The target was a bacterial HPr domain-containing protein, a relative of the small phosphocarrier proteins of the sugar phosphotransferase system. The site was a largely helical face, where charged side chains, mostly glutamates, surrounded a patch of small and nonpolar residues. The binder was a nanobody. All structures and changes in binding described here were predicted by computation, and none was checked by experiment.

Target sequence: MEIRQREMVIANRFGLHGRTSAILVETARKFEAEIKLVKDDMEADCKSILDVMSMACTKGTPVSIKASGPDAEEALAALAGLIAEGFGEQ

Starting nanobody, numbered sequentially along the chain rather than by an antibody scheme: QVQLQESGGGLVQPGGSLRLSCAASGFTSNTLAMSWVRQAPGEGREWVSSIFWNRGTKFYADSVKGRFTIARDNVKNTLYLLMDSLKSDDTAVYYCARLELLSPDRSWGQGTQVTVSS

This is the structural model for those sequences.
């Protein structure tokens, strides 16, 4: 089982807040893979709203997404895409 | 309510090409991304490619990268998969799927069969 990972920078105006954290968590929960959001040396379980909100990721924050499990490739694409597209915020 | 209908499958020889289409009706503005997922006989579903609806960001599984191209037409609400350099391992039923914002469920089509056989 291979760990998939991707380095990214939080690009949306308000970063991870209530709504965008909820979108991230709900998307992560659709996958069997374990998915971690990594900031500095801290990890958050992307399936835990409390973990994700505690990371306090703002615009410009460098993060890494790690996924491992049978659907890790799809899960990483979904989470990386959310971040790359700013969680659908305009 | 979204309805998804795949088409364009068929029988091709190794090295051949096909273009799959997925027509969406009842489409809503809540679409985050659309995907192609395939299922070979006796196997689980395997993700193939995704395209994000706002900016068109594209992702591909390693097994198809460089051979398949995902695309969309927002006017026709249609998702495409252009498949080149087909191999026998690409034989599967191909489904399109829709990922919504803040929804636990994905919408799925009924699938289109792709068979690559010498």
């Amino acid at each position: 089982m291979e760990i998939r990972q991707r380095e990214m920078v939080i690009a949306n105006r308000f970063g991870l807040h209530g709504r965008t954290s909820a979108i991230l968590v709900e998307t992560a929960r659709k996958f069997e893979a374990e998915i971690k959001l990594v900031k500095d040396d801290m990890e958050a379980d992307c399936k835990s709203i409390l973990d994700v909100m505690s990371m306090a990721c703002t615009k410009g924050t460098p993060v890494s997404i790690k996924a491992s499990g049978p659907d890790a490739e799809e899960a990483l694409a979904a989470l990386a895409g959310l971040i790359a597209e700013g969680f659908g915020e305009q | 309510q979204v309805q998804l209908q795949e088409s364009g499958g068929g029988l091709v020889q190794p090295g051949g090409s096909l273009r799959l289409s997925c027509a969406a009706s009842g489409f809503t503005s809540n679409t985050l991304a659309m995907s192609w997922v395939r299922q070979a006989p006796g196997e689980g579903r395997e993700w193939v490619s995704s395209i994000f609806w706002n900016r068109g960001t594209k992702f591909y599984a390693d097994s198809v990268k460089g051979r398949f191209t995902i695309a969309r037409d927002n006017v026709k609400n249609t998702l495409y998969l252009l498949m080149d350099s087909l191999k026998s391992d690409d034989t599967a039923v191909y489904y399109c799927a829709r990922l919504e914002l803040l929804s636990p469920d994905r919408s799925w089509g009924q699938g289109t069969q792709v068979t690559v056989s010498s």

In the starting model, the nanobody's CDR2 loop gathered around target Glu85, CDR1 touched Leu82, and CDR3 reached Ile23, Lys30 and Glu74. From the framework, Trp47 rested against target Glu73, Glu74 and Ala77, and Asp62 formed a salt bridge with Arg4. Each design was made from, and compared with, the best one so far, called the baseline.

The first design carried F52V in CDR2, where Phe52 had rested on target Ala78, Gly81 and Glu85. The modelled interface deteriorated sharply. The nanobody could no longer be placed reliably, perhaps because a short, branched valine could not reach a helix surface that, at alanine and glycine, offered almost no side chain in return.

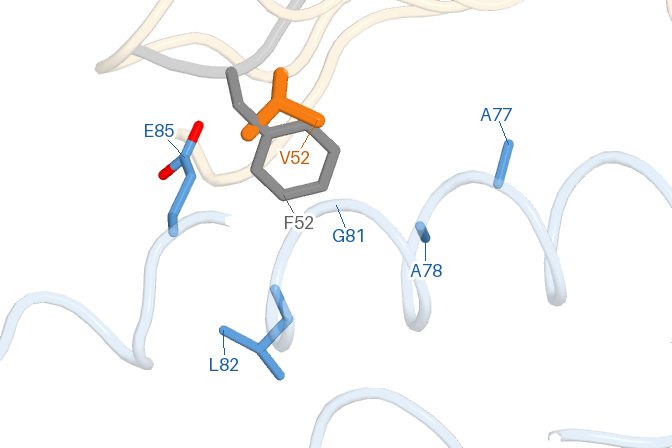
F52V is shown with the old side chain in gray, the new one in orange, and target residues including Ala78, Gly81 and Glu85 in blue. Each close-up shows one of several predicted models, with close polar atoms joined by dashes; the text goes by what most predictions agree on, which may be fewer bonds.

In CDR3, L101H replaced a leucine that lay against target Ile23. Predicted binding was essentially unchanged, and the mutation was not kept. His101 formed a hydrogen bond with target Glu26 instead, so a polar contact may have roughly compensated for a nonpolar one.

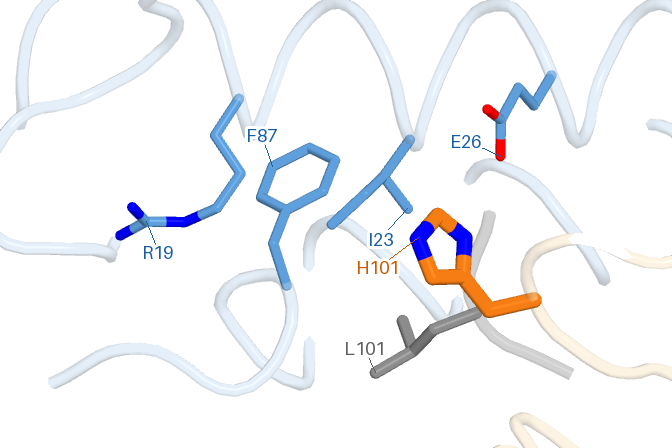
L101H is shown with target Arg19, Ile23, Glu26 and Phe87.

F52D+R55Y altered CDR2 at Phe52, which covered the target helix around Gly81, and at Arg55, which hydrogen-bonded to the backbone of target Ala84 and met Glu85 through packing and a backbone hydrogen bond. This design was predicted to bind far more weakly. No dependable arrangement emerged. An aspartate facing a nonpolar patch beside Glu85 was a plausible cause, although its effect could not be separated from the tyrosine's.

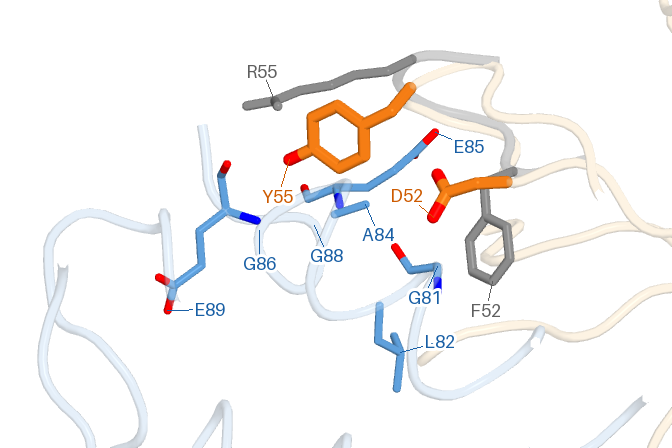
F52D+R55Y is overlaid on the earlier design's pose, near target Gly81, Leu82, Ala84 and Glu85.

N54L changed a CDR2 asparagine that only grazed target Glu85 and Gln90. The modelled interface was about as good as before, so the baseline stood. Leu54 made a backbone hydrogen bond to Glu85, but its side chain apparently found little to rest on.

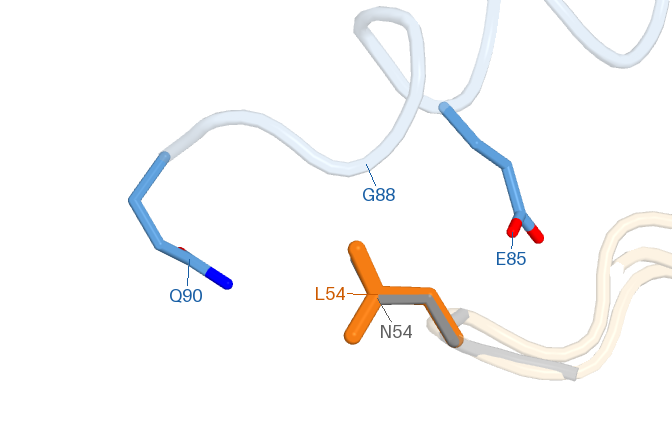
N54L is shown beside target Glu85, Gly88 and Gln90.

N54D gave the same lightly engaged position a negative charge. Predicted binding held level, and Asn54 stayed. Asp54 sat near the like charge of target Glu85 without an evident penalty, suggesting that this position was exposed enough to accept quite different side chains.

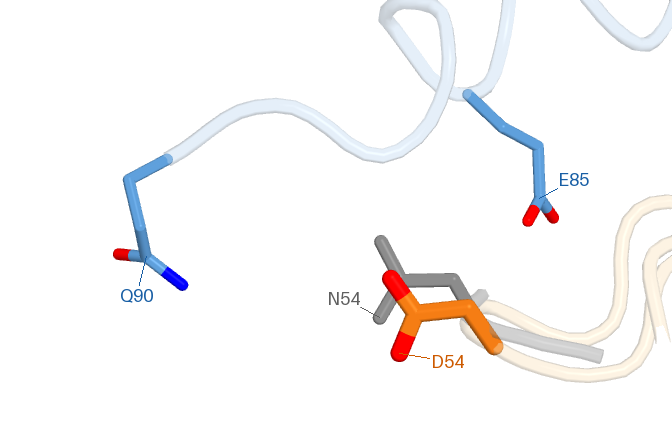
N54D is shown with target Glu85 and Gln90.

R55G removed the CDR2 side chain that had bonded to the backbone of target Ala84 and leaned on Glu85. The modelled interface improved, and this design became the baseline. Gly55 retained only the backbone hydrogen bond to Glu85, so the contacts did not explain the gain. Glycine can adopt backbone angles that strain other residues, and it may have eased the turn of the loop.

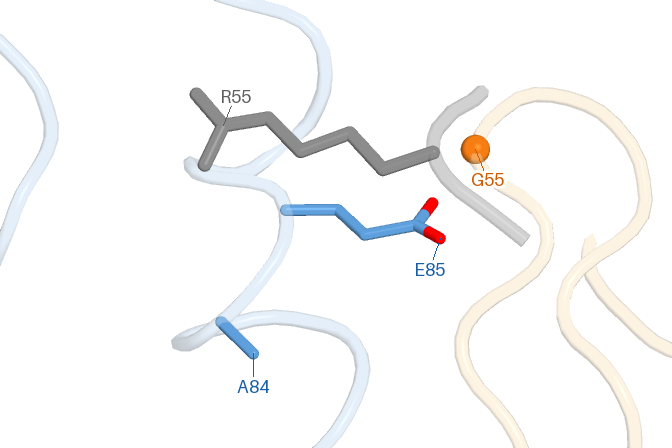
R55G is shown next to target Ala84 and Glu85.

One residue along, G56A added a methyl group to a glycine whose backbone hydrogen-bonded to target Glu85. The design was predicted to bind much more weakly. Ala56 made no lasting contact, and Gly55 and Thr57 also lost their backbone bonds to Glu85, although Asn54 now touched and hydrogen-bonded to it. The methyl group probably reshaped the loop, turning its backbone away from the glutamate.

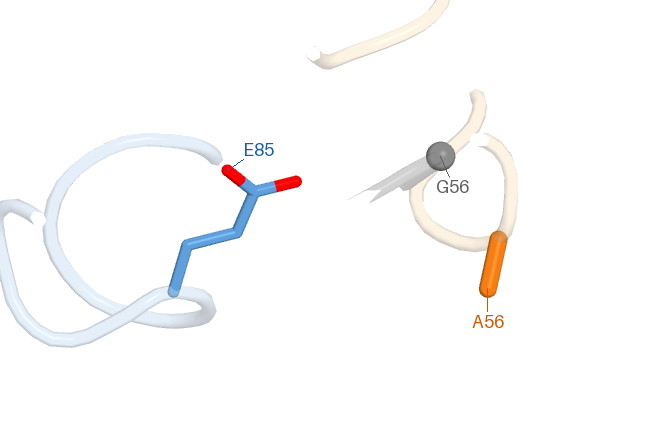
G56A is shown with target Glu85.

In CDR1, A33Y replaced an alanine that had no consistent contact with the target. Tighter binding was predicted, and the mutation joined R55G in the baseline. Tyr33 lay against target Ala78 and hydrogen-bonded to Glu74. Elsewhere, Leu101 gained a backbone hydrogen bond to target Lys30, while Gly55 lost its own to Glu85. Tyrosine likely suited this spot because its ring covered nonpolar surface while its hydroxyl reached the neighboring carboxylate.

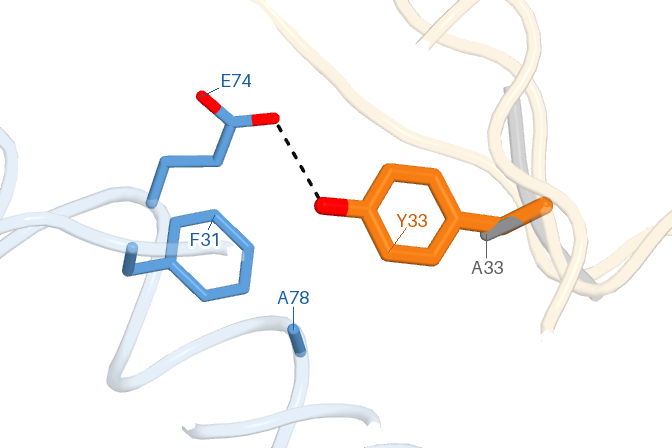
A33Y is shown among target Phe31, Glu74 and Ala78.

G55Y+L101Q changed both CDR2 and CDR3. Gly55 had only brushed target Glu85, whereas Leu101 had touched Ile23 and Glu26 and bonded through its backbone to Lys30. The modelled interface deteriorated greatly, leaving no trustworthy placement to inspect. Tyrosine may have hindered the CDR2 turn, or glutamine may have served Ile23 poorly, but neither mutation was tried alone.

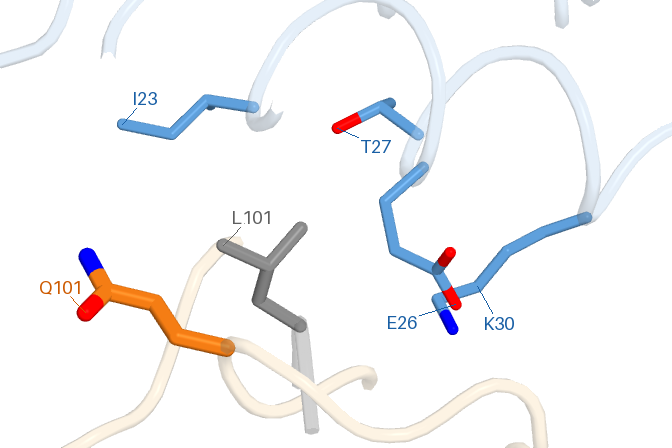
L101Q is overlaid on the earlier design's pose, with target Ile23, Glu26, Thr27 and Lys30.

In F52K+E100D, the CDR2 phenylalanine had spanned target Ala78, Gly81, Leu82 and Glu85, while the CDR3 glutamate had scarcely reached Lys30. Much weaker binding was predicted. Lys52 formed a salt bridge with Glu85 but gave up the rest of that patch, and Asp100 remained marginal. The backbone bonds from Gly56 and Thr57 to Glu85 disappeared, as did the bond from Tyr33 to target Glu74. Lysine seemed the likelier cause, though it was not isolated: a new charge pair can cost more than it brings if it displaces existing contacts.

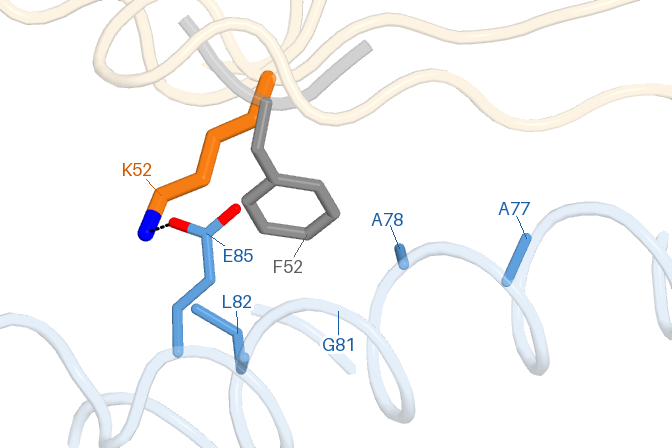
F52K is shown against target Ala78, Gly81, Leu82 and Glu85.

R106M exchanged the CDR3 arginine that formed a salt bridge with target Glu74 for an uncharged side chain. The modelled interface deteriorated markedly. Met106 hardly reached Glu74, Tyr33 lost its hydrogen bond to that glutamate, and Leu101 lost its backbone bond to target Lys30. The salt bridge may therefore have helped to position both Glu74 and CDR3.

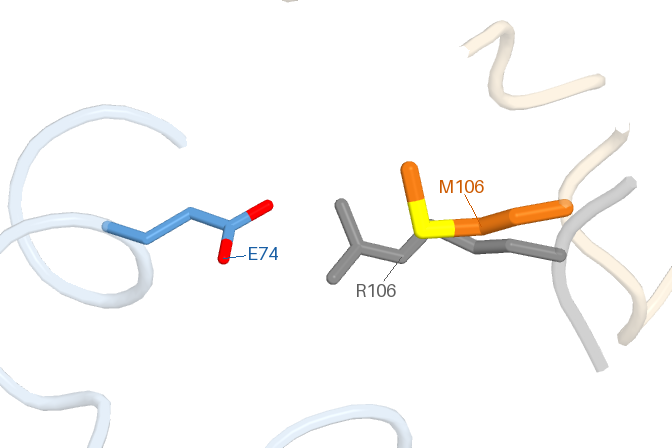
R106M is shown with target Glu74.

Y33R put a positive charge in place of the CDR1 tyrosine that contacted target Glu74 and Ala78. This design was predicted to bind far more weakly, and its position on the target was uncertain. Although arginine can pair with glutamate, it may have fitted poorly over Ala78 or been repelled by the nanobody's own Arg106, which already engaged Glu74.

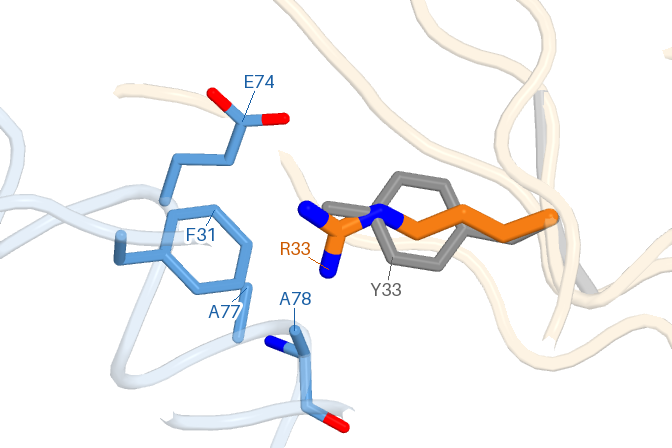
Y33R is overlaid on the earlier design's pose, near target Phe31, Glu74, Ala77 and Ala78.

Y33A+R106K changed the tyrosine and the arginine that shared target Glu74, the former also resting on Ala78. The modelled interface deteriorated. Lys106 preserved the salt bridge and Gly55 regained its backbone bond to target Glu85, but Ala33 had no persistent contact. Undoing the earlier gain from tyrosine could have accounted for the decline, so whether lysine matched arginine remained open.

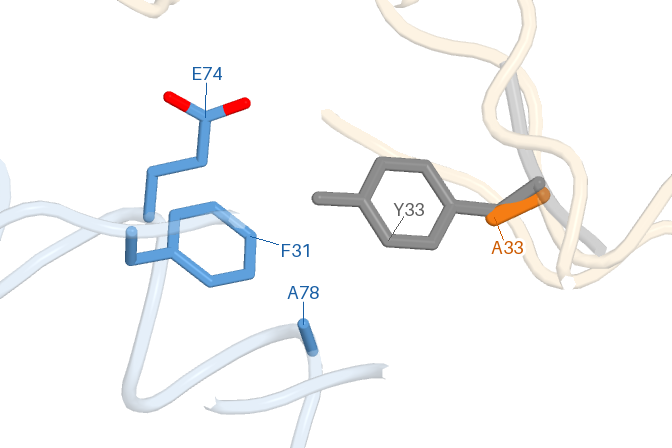
Y33A is shown with target Phe31, Glu74 and Ala78.

F52M+F59M replaced two CDR2 rings lying along the same target helix, Phe52 on Ala78, Gly81, Leu82 and Glu85, and Phe59 on Ala77, Ala80 and Gly81. The design was predicted to bind more tightly, and both mutations entered the baseline. Met52 touched Gly81, Leu82 and Glu85, while Met59 kept only Ala77. In CDR1, however, Tyr33 now also pressed against target Phe31 and Glu74, and Ser35 hydrogen-bonded to Glu74. The flexible methionines may have let CDR1 settle closer, though this comparison could not divide the credit between them.

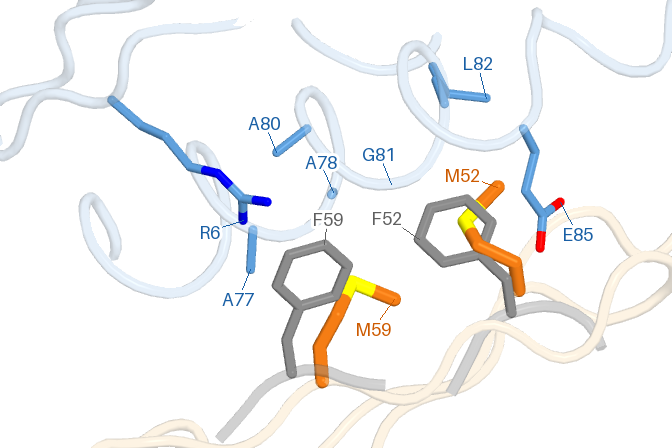
F52M+F59M is shown with target residues including Ala77, Ala78, Gly81, Leu82 and Glu85.

Y33S kept a hydroxyl but removed the CDR1 ring that lay against target Phe31, Glu74 and Ala78. Predicted binding weakened. Ser33 made no stable contact, and the links from Leu32 to target Leu82, Ser35 to Glu74 and Asp62 to Arg4 were lost. New contacts from Met59 to target Gly81, Glu100 to Lys30 and Arg106 to Asp71 evidently did not compensate. Like alanine, serine was probably too short to fill the space.

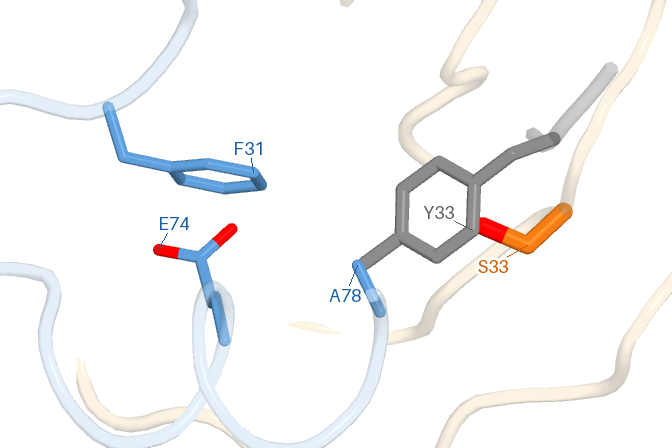
Y33S is shown beside target Phe31, Glu74 and Ala78.

M52F restored the CDR2 ring where methionine had touched target Gly81, Leu82 and Glu85, leaving Met59 in place. The modelled interface deteriorated, so Met52 was retained. Phe52 reached target Ala78 again, and Leu101 picked up Thr27, but Tyr33 no longer packed against Phe31 and Glu74. This isolated a benefit of methionine at position 52, at least alongside Met59. The rings of Phe52 and Tyr33 may have competed for room over Ala78.

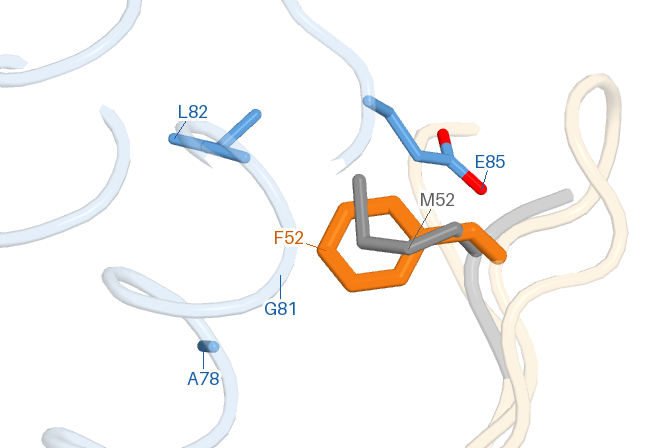
M52F is shown with target Ala78, Gly81, Leu82 and Glu85.

The best design overall carried A33Y+F52M+R55G+F59M. It was predicted to bind far more tightly than the starting nanobody, and its interface was modelled with confidence.

Final sequence: QVQLQESGGGLVQPGGSLRLSCAASGFTSNTLYMSWVRQAPGEGREWVSSIMWNGGTKMYADSVKGRFTIARDNVKNTLYLLMDSLKSDDTAVYYCARLELLSPDRSWGQGTQVTVSS

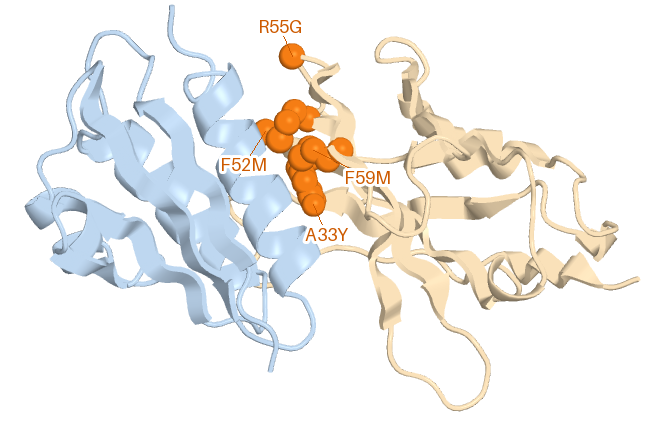
The whole final complex is shown with the target in pale blue, the nanobody in pale orange, and the side chains that differ from the start as orange spheres.

Taken together, the predictions favored a binder that covered the target helix from Ala77 to Leu82 with nonpolar side chains and engaged the glutamates on either side. At target Glu74, they favored tyrosine at binder position 33, for its ring and hydroxyl, and a positive charge at 106. At target Glu85, they favored a CDR2 loop with glycines at 55 and 56, hydrogen-bonding through Gly56 and Thr57. Between these, binder position 52 did best with a long, flexible, nonpolar methionine. Methionine also fitted at 59, though its own contribution was not established, while position 54 tolerated leucine or aspartate and 101 tolerated histidine. The predictions argued against small residues or arginine at 33, valine at 52, alanine at 56 and loss of the charge at 106. Charged residues at 52 and tyrosine at 55 also looked best avoided, although that evidence came only from paired mutations.